User: Which surface of this Pseudomonadota acetyltransferase does the 72-residue minibinder cover?

Target: MTDYQWLTAQQAQAELPALCAVLDGCIAEGASIGFIQRDPELLRHFWQDALLSLACGDKQLLVARIEGRIVALAMPANGAHRGEIIKLLVHPDARRRGIARQLMCRAEQKAWQAGRSLLVLDTRSGDIAESLYLQLGWQVAGQIPACARSTAGDLDTTTLMYKQHSG

Starting binder: QRFFRRAKGVLFVGLSEETKDTYLFEVAYRDKNGDVYVEQVRLPRPKGDSDESIENYAEYIFLTFLKKVKSQ

Folding the sequences together gives this model.
Amino acid sequence: MTDYQWLTAQQAQAELPALCAVLDGCIAEGASIGFIQRDPELLRHFWQDALLSLACGDKQLLVARIEGRIVALAMPANGAHRGEIIKLLVHPDARRRGIARQLMCRAEQKAWQAGRSLLVLDTRSGDIAESLYLQLGWQVAGQIPACARSTAGDLDTTTLMYKQHSG
Amino acid sequence: QRFFRRAKGVLFVGLSEETKDTYLFEVAYRDKNGDVYVEQVRLPRPKGDSDESIENYAEYIFLTFLKKVKSQ
């Protein structure tokens, strides 16, 4: 059974090793998430920096657990009328269970309930995640070639997407 | 959200929970090494309590932790 939980900054601090493990597992499989090396100190600093954003409410963190272990996360960033999904990560060992879809639906719902009218994200063009966002009703705003550098050093095209609140 | 104080990138103090007897504040601060710590401070609701009471608590906690951050 998969359990979903929004973490406070204090809860995220207590889970730092598990959060790093999700990030590391995704980097190891070549996820395009802004890291070019699997340096444990870089991963720790990423989550350390996130703690202040979580505490003040600039960002939020939703995790998915299987048998108590964090295996996936979504990280919205909050603006005034719009939000952004800045991370959507599922550990490779937990894929093909509908977790990414559930994380997105829950993050979208929380954003709408908070009064956001627009959500945005970017994703590597052609990734399975892009197909998921289309299925969830996200629309393509455009593509930017050579926008992101992969861990292998290649330059990847980025697809920019948005979703408006249907209210 | 309401009732907070911050020094951007360094220190945040905010009200996270109210019970019938207490206010719980969450405190996030960065040490000299760049590491961030999150702590909780629980304080009793004062008799005759108001929004000003909560603001005063937030200011007190903020100044206390600001001194801690600046001393190291």
């Amino acid at each position: 059974m998969t359990d979903y939980q929004w973490l406070t900054a204090q809860q995220a601090q207590a889970e730092l090793p598990a959060l790093c493990a999700v990030l590391d597992g995704c980097i190891a499989e070549g996820a395009s998430i802004g890291f070019i090396q699997r340096d444990p100190e870089l991963l720790r600093h990423f989550w350390q920096d996130a703690l202040l954003s979580l505490a003040c409410g600039d960002k939020q963190l939703l995790v998915a657990r299987i048998e108590g272990r964090i295996v996936a996360l979504a990280m919205p960033a909050n603006g005034a009328h719009r939000g952004e999904i800045i991370k959507l990560l599922v550990h490779p060992d937990a894929r093909r269970r509908g977790i990414a879809r559930q994380l997105m639906c829950r993050a979208e719902q929380k954003a709408w309930q908070a009064g956001r009218s627009l959500l945005v994200l970017d994703t590597r063009s052609g990734d399975i995640a892009e197909s998921l966002y289309l299925q969830l009703g996200w629309q393509v705003a455009g593509q930017i070639p050579a926008c992101a550098r992969s861990t292998a050093g290649d330059l990847d095209t980025t697809t920019l997407m948005y979703k408006q609140h249907s209210g | 959200q309401r009732f907070f104080r911050r020094a951007k990138g360094v220190l945040f103090v905010g009200l996270s929970e109210e019970t019938k007897d207490t206010y719980l504040f969450e405190v996030a601060y960065r040490d000299k090494n760049g590491d961030v710590y999150v702590e909780q401070v629980r304080l009793p609701r004062p008799k005759g309590d108001s929004d000003e009471s909560i603001e005063n608590y937030a200011e007190y906690i903020f100044l206390t932790f600001l001194k801690k951050v600046k001393s190291q």

Reply: Its sheet covers a mostly helical patch: target Leu51, Leu52, Ala55 and Cys56, bordered by Gln10, Gln13, Gln48 and the charged Arg44, Asp49 and Asp58. All structures and outcomes here are computed, not measured.

User: Binder Val10 grazes target Leu52, and binder Phe12 rests on target Ala55 and Cys56. Would V10K/F12S make the binder better?

Reply: Probably, yes, by a lot; this becomes the current lead. Binder Ser12 hydrogen-bonds to target Leu52's backbone, and binder Gly14 gains a backbone-to-backbone bond with target Ala55. A smaller side chain may let the sheet approach, though neither change is isolated.

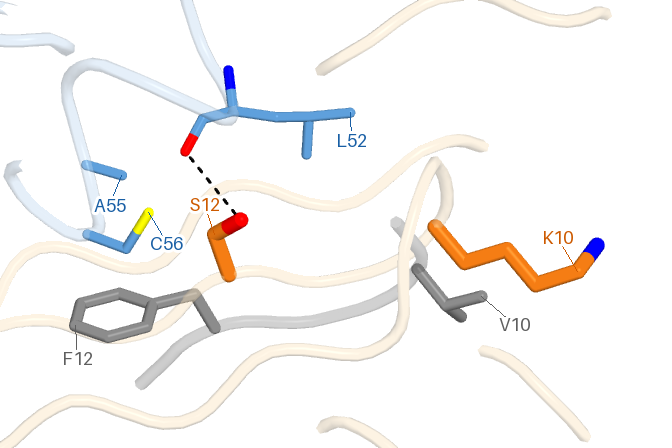
V10K/F12S beside target Leu52, Ala55 and Cys56, with old side chains gray, new ones orange and target residues blue. Throughout, dashed lines are the polar contacts of just the one model drawn; the text goes by what most predictions agree on, which may be fewer bonds.

User: Binder Arg6 pairs with target Asp58; binder Val36 contacts target Gln48, Leu51 and Leu52. Say we introduce R6Y/V36A. Gain, loss, or no real change?

Reply: A large predicted loss, with no reliable placement. Removing both a salt bridge and nonpolar surface may be responsible.

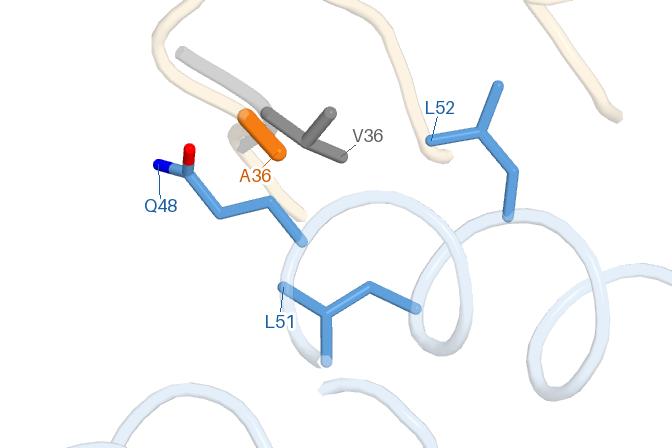
V36A beside target Gln48, Leu51 and Leu52.

User: Binder Glu26 hydrogen-bonds to target Thr8, Ala9 and Gln10; binder Ala28 meets target Leu52. Would E26L/A28S be a step backward?

Reply: Yes, predicted binding worsens. The binder sits differently, and neither new residue keeps steady contact. Leucine cannot make glutamate's hydrogen bonds, and serine may suit the nonpolar patch less.

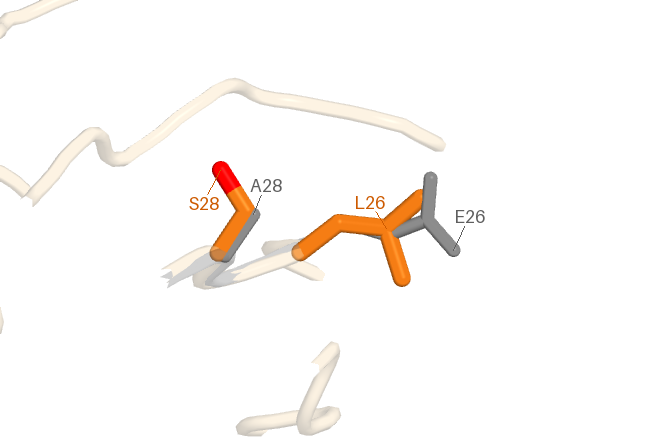
E26L/A28S, with the old binder overlaid on the variant's pose.

User: Binder Val36 lies against target Gln48, Leu51 and Leu52. Sort V36F: stronger binder, weaker binder, or no change.

Reply: No change is predicted. Phenylalanine covers the same residues, suggesting room for a larger hydrophobic group. The current lead keeps valine.

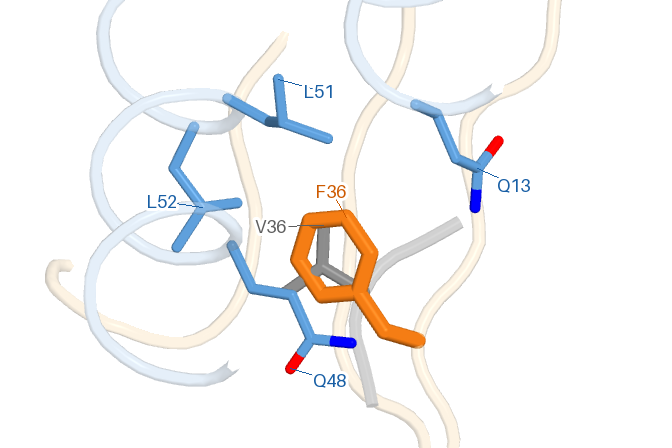
V36F beside target Gln13, Gln48, Leu51 and Leu52.

User: Binder Gly9 skims target Leu52, while binder Glu26 bonds around target Thr8. Would G9L/E26K improve the binder?

Reply: Probably not; it looks far worse, with no convincing bound arrangement. Lysine cannot accept hydrogen bonds as glutamate does, and replacing glycine may strain the binder's loop.

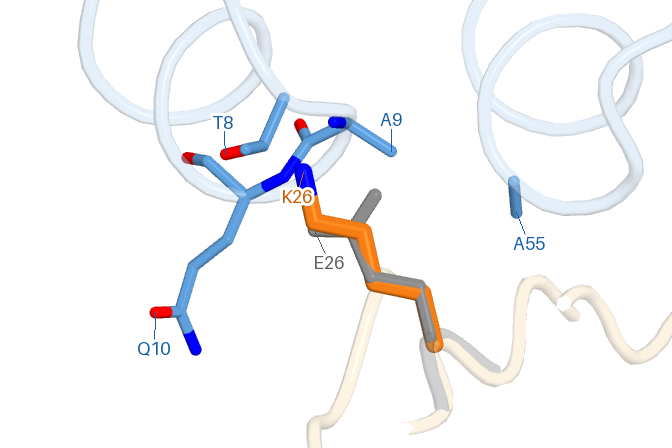
E26K overlaid on the earlier pose, beside target Thr8, Ala9, Gln10 and Ala55.

User: Binder Ser12 and Gly14 bond to the target backbone at Leu52 and Ala55, respectively. With S12F/G14W, gain, loss, or no real change?

Reply: A large computed loss, leaving the pose uncertain. Two bulky rings plausibly hold the sheet away from the helix.

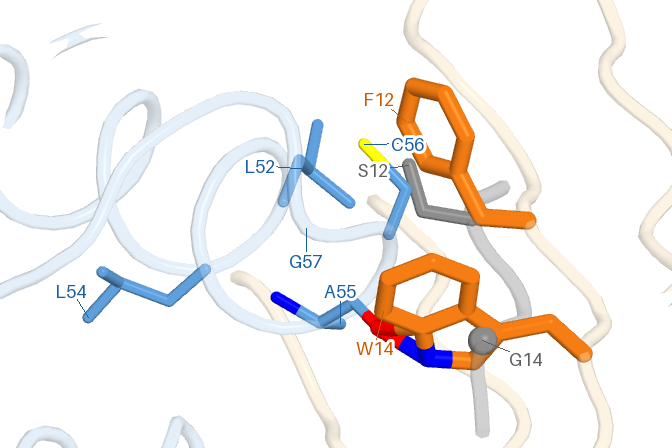
S12F/G14W beside target Leu52, Ala55 and Cys56.

User: Besides bonding around target Thr8, binder Glu26 leans on target Ala55. Would E26Q set the binder back?

Reply: No, the prediction is more like standing still. Glutamine still reaches target Ala55 and Gln10's backbone, so the negative charge seems dispensable.

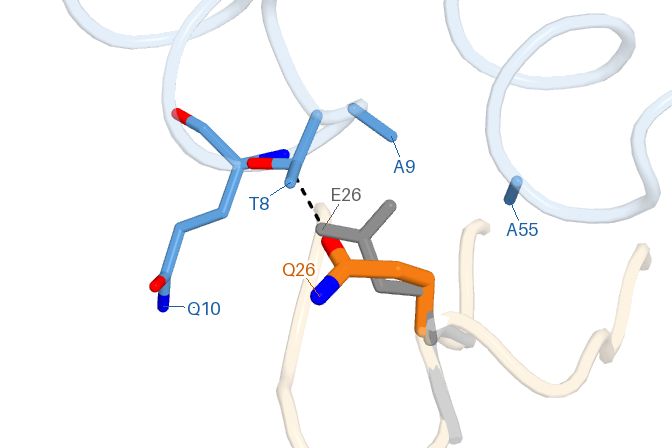
E26Q beside target Thr8, Ala9, Gln10 and Ala55.

User: Binder Ser16 brushes target Thr8, and binder Asp35 pairs with target Arg44. Is S16V/D35S stronger, weaker, or unchanged?

Reply: Weaker, as modelled. Binder Val16 finds no lasting partner, and binder Ser35 only grazes target Arg44 and Gln48. The missing salt bridge could matter, but so could the valine.

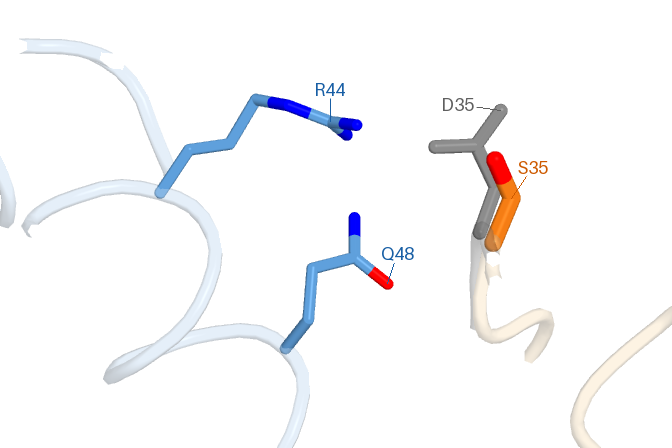
D35S beside target Arg44 and Gln48.

User: Binder Val13 scarcely meets target Ala55 and Cys56; binder Glu39 skims target Gln10. Would V13W/E39N make the binder better?

Reply: Probably not; it looks much worse. Both positions remain marginal, so the contacts do not explain this.

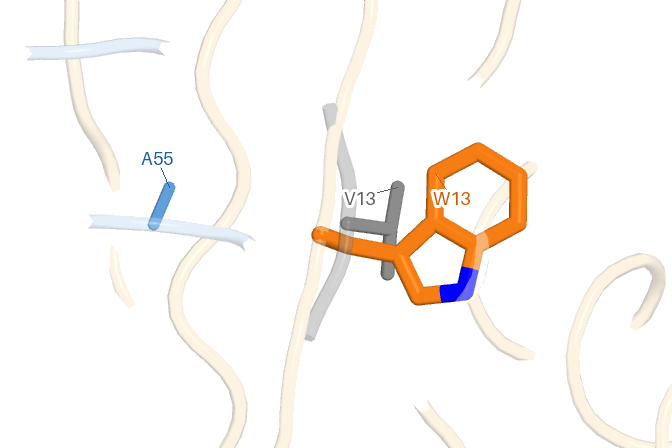
V13W beside target Ala55.

User: Binder Val27 brushes target Ala55; binder Val38 nestles against target Ala9, Gln10, Gln13 and Leu51. Say we make V27Q/V38L. Gain, loss, or neither?

Reply: A large loss is predicted. Binder Leu38 lacks the contact with target Leu51 and the bond to target Gln13, while binder Gln27 has no stable partner. Leucine may fit poorly, or glutamine may unsettle the sheet.

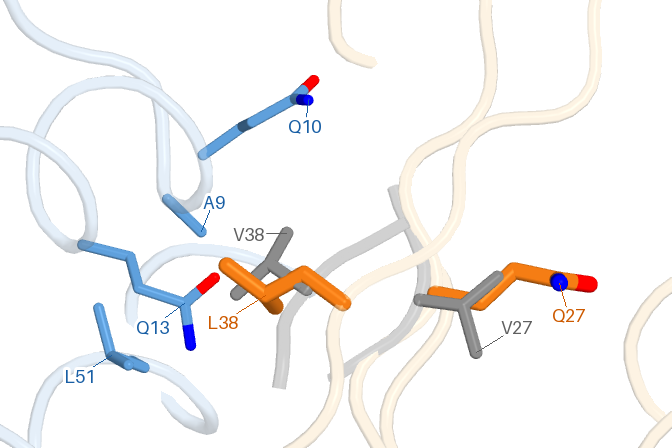
V27Q/V38L beside target Ala9, Gln10, Gln13 and Leu51.

User: Binder Glu26 still reaches target Thr8, Ala9, Gln10 and Ala55. Would E26D be a step backward?

Reply: No, a predicted step forward, and it becomes the current lead. Aspartate keeps only the contact with target Ala55. A shorter side chain may be easier to accommodate, but the contacts alone do not explain the gain.

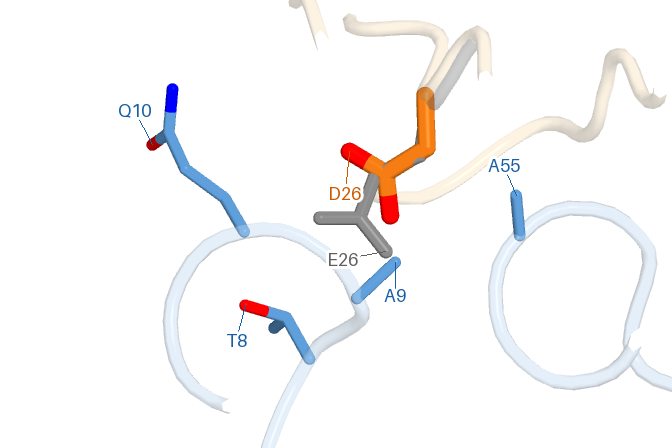
E26D beside target Thr8, Ala9, Gln10 and Ala55.

User: Binder Ser12 sits against target Leu52 and Cys56, while binder Tyr29 grazes target Leu52. Sort S12R/Y29R: stronger, weaker, or no change.

Reply: Much weaker, by prediction, with no dependable placement. Arginine may be too long for the serine's space, though the other change could contribute.

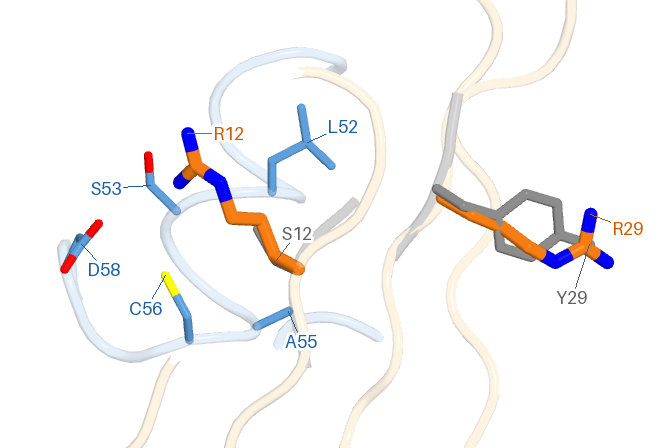
S12R/Y29R beside target Leu52, Ala55, Cys56 and Asp58.

User: Binder Ser12 bonds to target Leu52, and binder Asp26 touches target Ala55. Would S12N/D26I make the binder better?

Reply: Probably not; it looks far worse. Both replacements keep those contacts, but binder Gly14 loses its bond to target Ala55. Added bulk at position 12, or a branched side chain at 26, may separate the backbones.

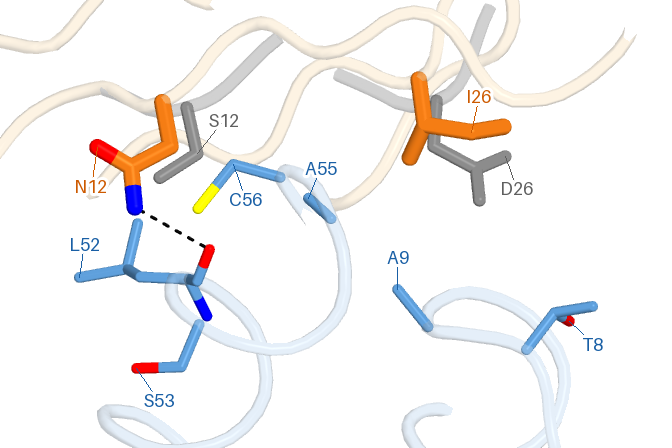
S12N/D26I beside target Thr8, Leu52, Ala55 and Cys56.

User: Binder Asp35 pairs with target Arg44; binder Leu63 has no regular target partner. With D35I/L63Q, gain, loss, or no real change?

Reply: No real change is expected. Isoleucine just brushes target Gln48, and glutamine stays uninvolved, suggesting this salt bridge is not essential.

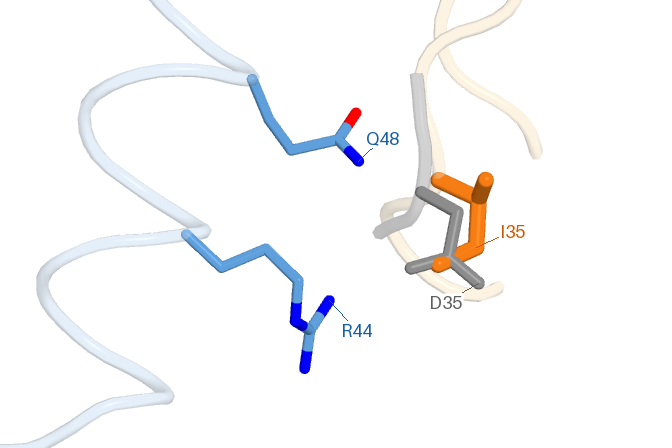
D35I beside target Arg44 and Gln48.

User: Binder Ala28 rests on target Leu52. Would A28M set the binder back?

Reply: Yes, predicted binding worsens sharply. The binder shifts, and methionine makes no lasting contact. The original fit probably leaves room for only a small side chain.

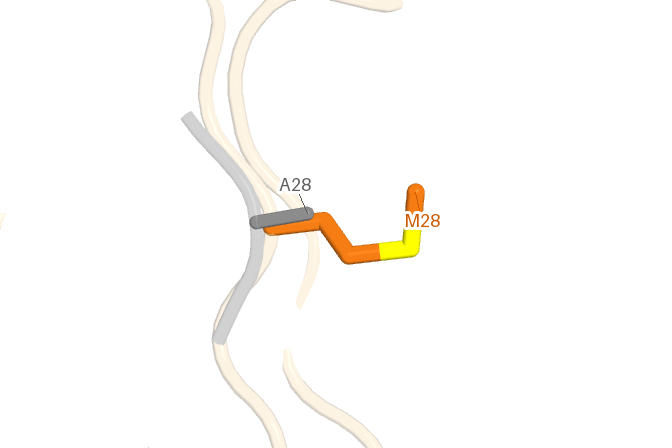
A28M, with the old binder overlaid on the variant's pose.

User: Binder Phe4 contacts target Cys56, and binder Tyr37 skims target Gln13. Is F4A/Y37Q stronger, weaker, or unchanged?

Reply: Stronger, as modelled, making it the current lead. Binder Ala4 and Gln37 keep those contacts, and binder Val36's backbone gains a bond to target Gln48. Shedding aromatic bulk may help the sheet settle, but neither change can take sole credit.

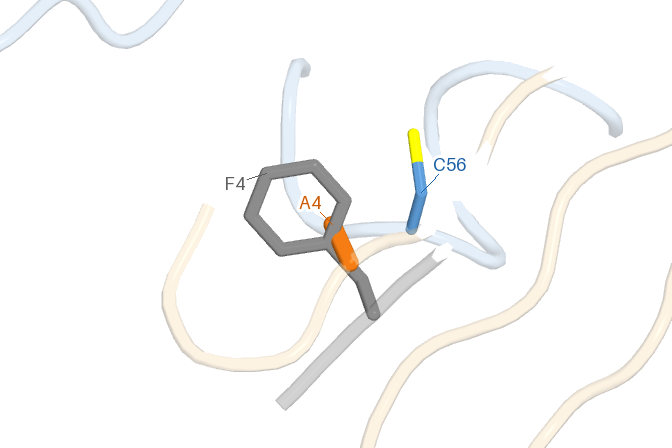
F4A beside target Cys56.

User: Binder Arg6 pairs with target Asp58, and binder Ser12 bonds to target Leu52. Would R6N/S12L improve the binder?

Reply: Probably not; it looks far worse, and no trustworthy pose emerges. Asparagine lacks the charge for a salt bridge, and leucine may crowd the helix.

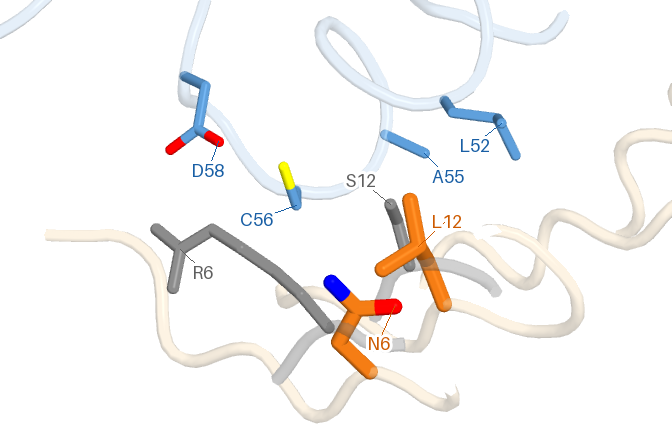
R6N/S12L beside target Leu52, Ala55, Cys56 and Asp58.

User: Binder Ser12 tucks against target Leu52 and Cys56. Say we introduce S12Y. Gain, loss, or neither?

Reply: A large predicted loss. Tyrosine meets target Ala55 and Cys56, but the bonds to the target backbone at Leu52 and Ala55 disappear. This trial isolates the position and suggests that bulk there prevents close approach.

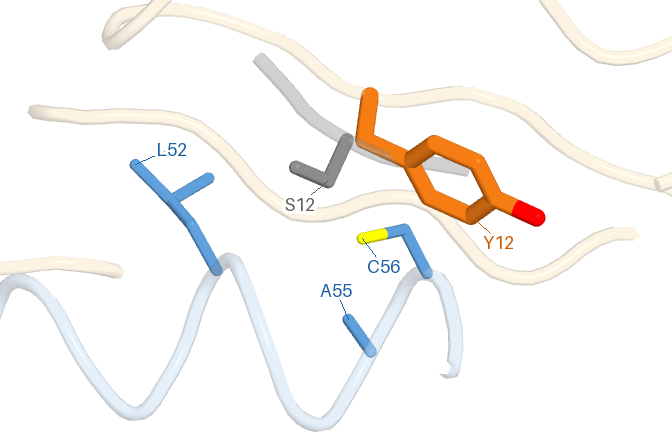
S12Y beside target Leu52, Ala55 and Cys56.

User: Binder Lys10 hardly reaches target Leu52. Would K10W be a step backward?

Reply: No, predicted binding stays about level. Tryptophan is equally peripheral, which may be why it matters little.

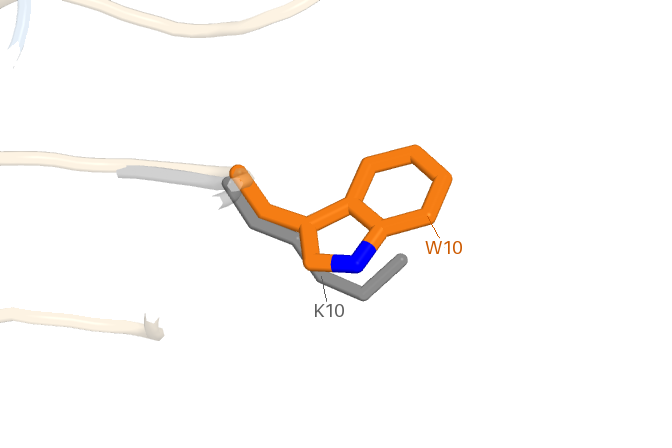
K10W on the binder.

User: Which design is best overall, and what does this target want?

Reply: The current lead, carrying F4A/V10K/F12S/E26D/Y37Q, is predicted to be far better than the start: QRFARRAKGKLSVGLSEETKDTYLFDVAYRDKNGDVQVEQVRLPRPKGDSDESIENYAEYIFLTFLKKVKSQ

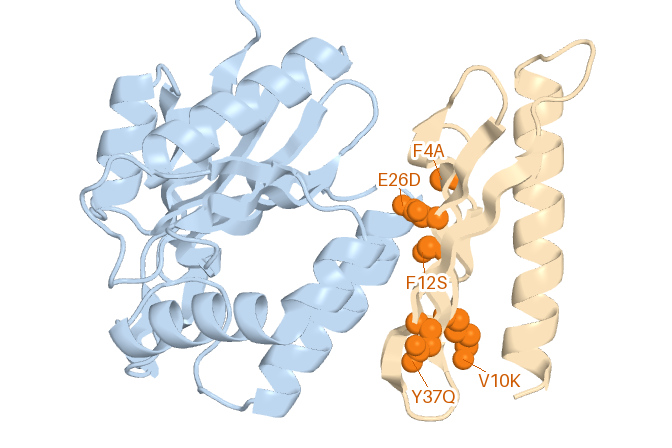
The final complex, with the target pale blue, the binder pale orange and side chains differing from the start as orange spheres.

The predictions favor a sheet lying close against the target helix. On the binder, that means Ser12 and Gly14 bonding to the target backbone, a small Ala28 over target Leu52, and a short Asp26 beside target Ala55. Binder Val36 and Val38 supply hydrophobic contact around target Leu51, with phenylalanine tolerated at 36.

At the rim, binder Arg6 and Arg30 pair with target Asp58 and Asp49, though neither is tested alone, while binder Asp35's salt bridge appears optional. Above all, the predictions favor avoiding bulk at binder positions 12 and 28, and, less certainly, at 13, 14 and 38.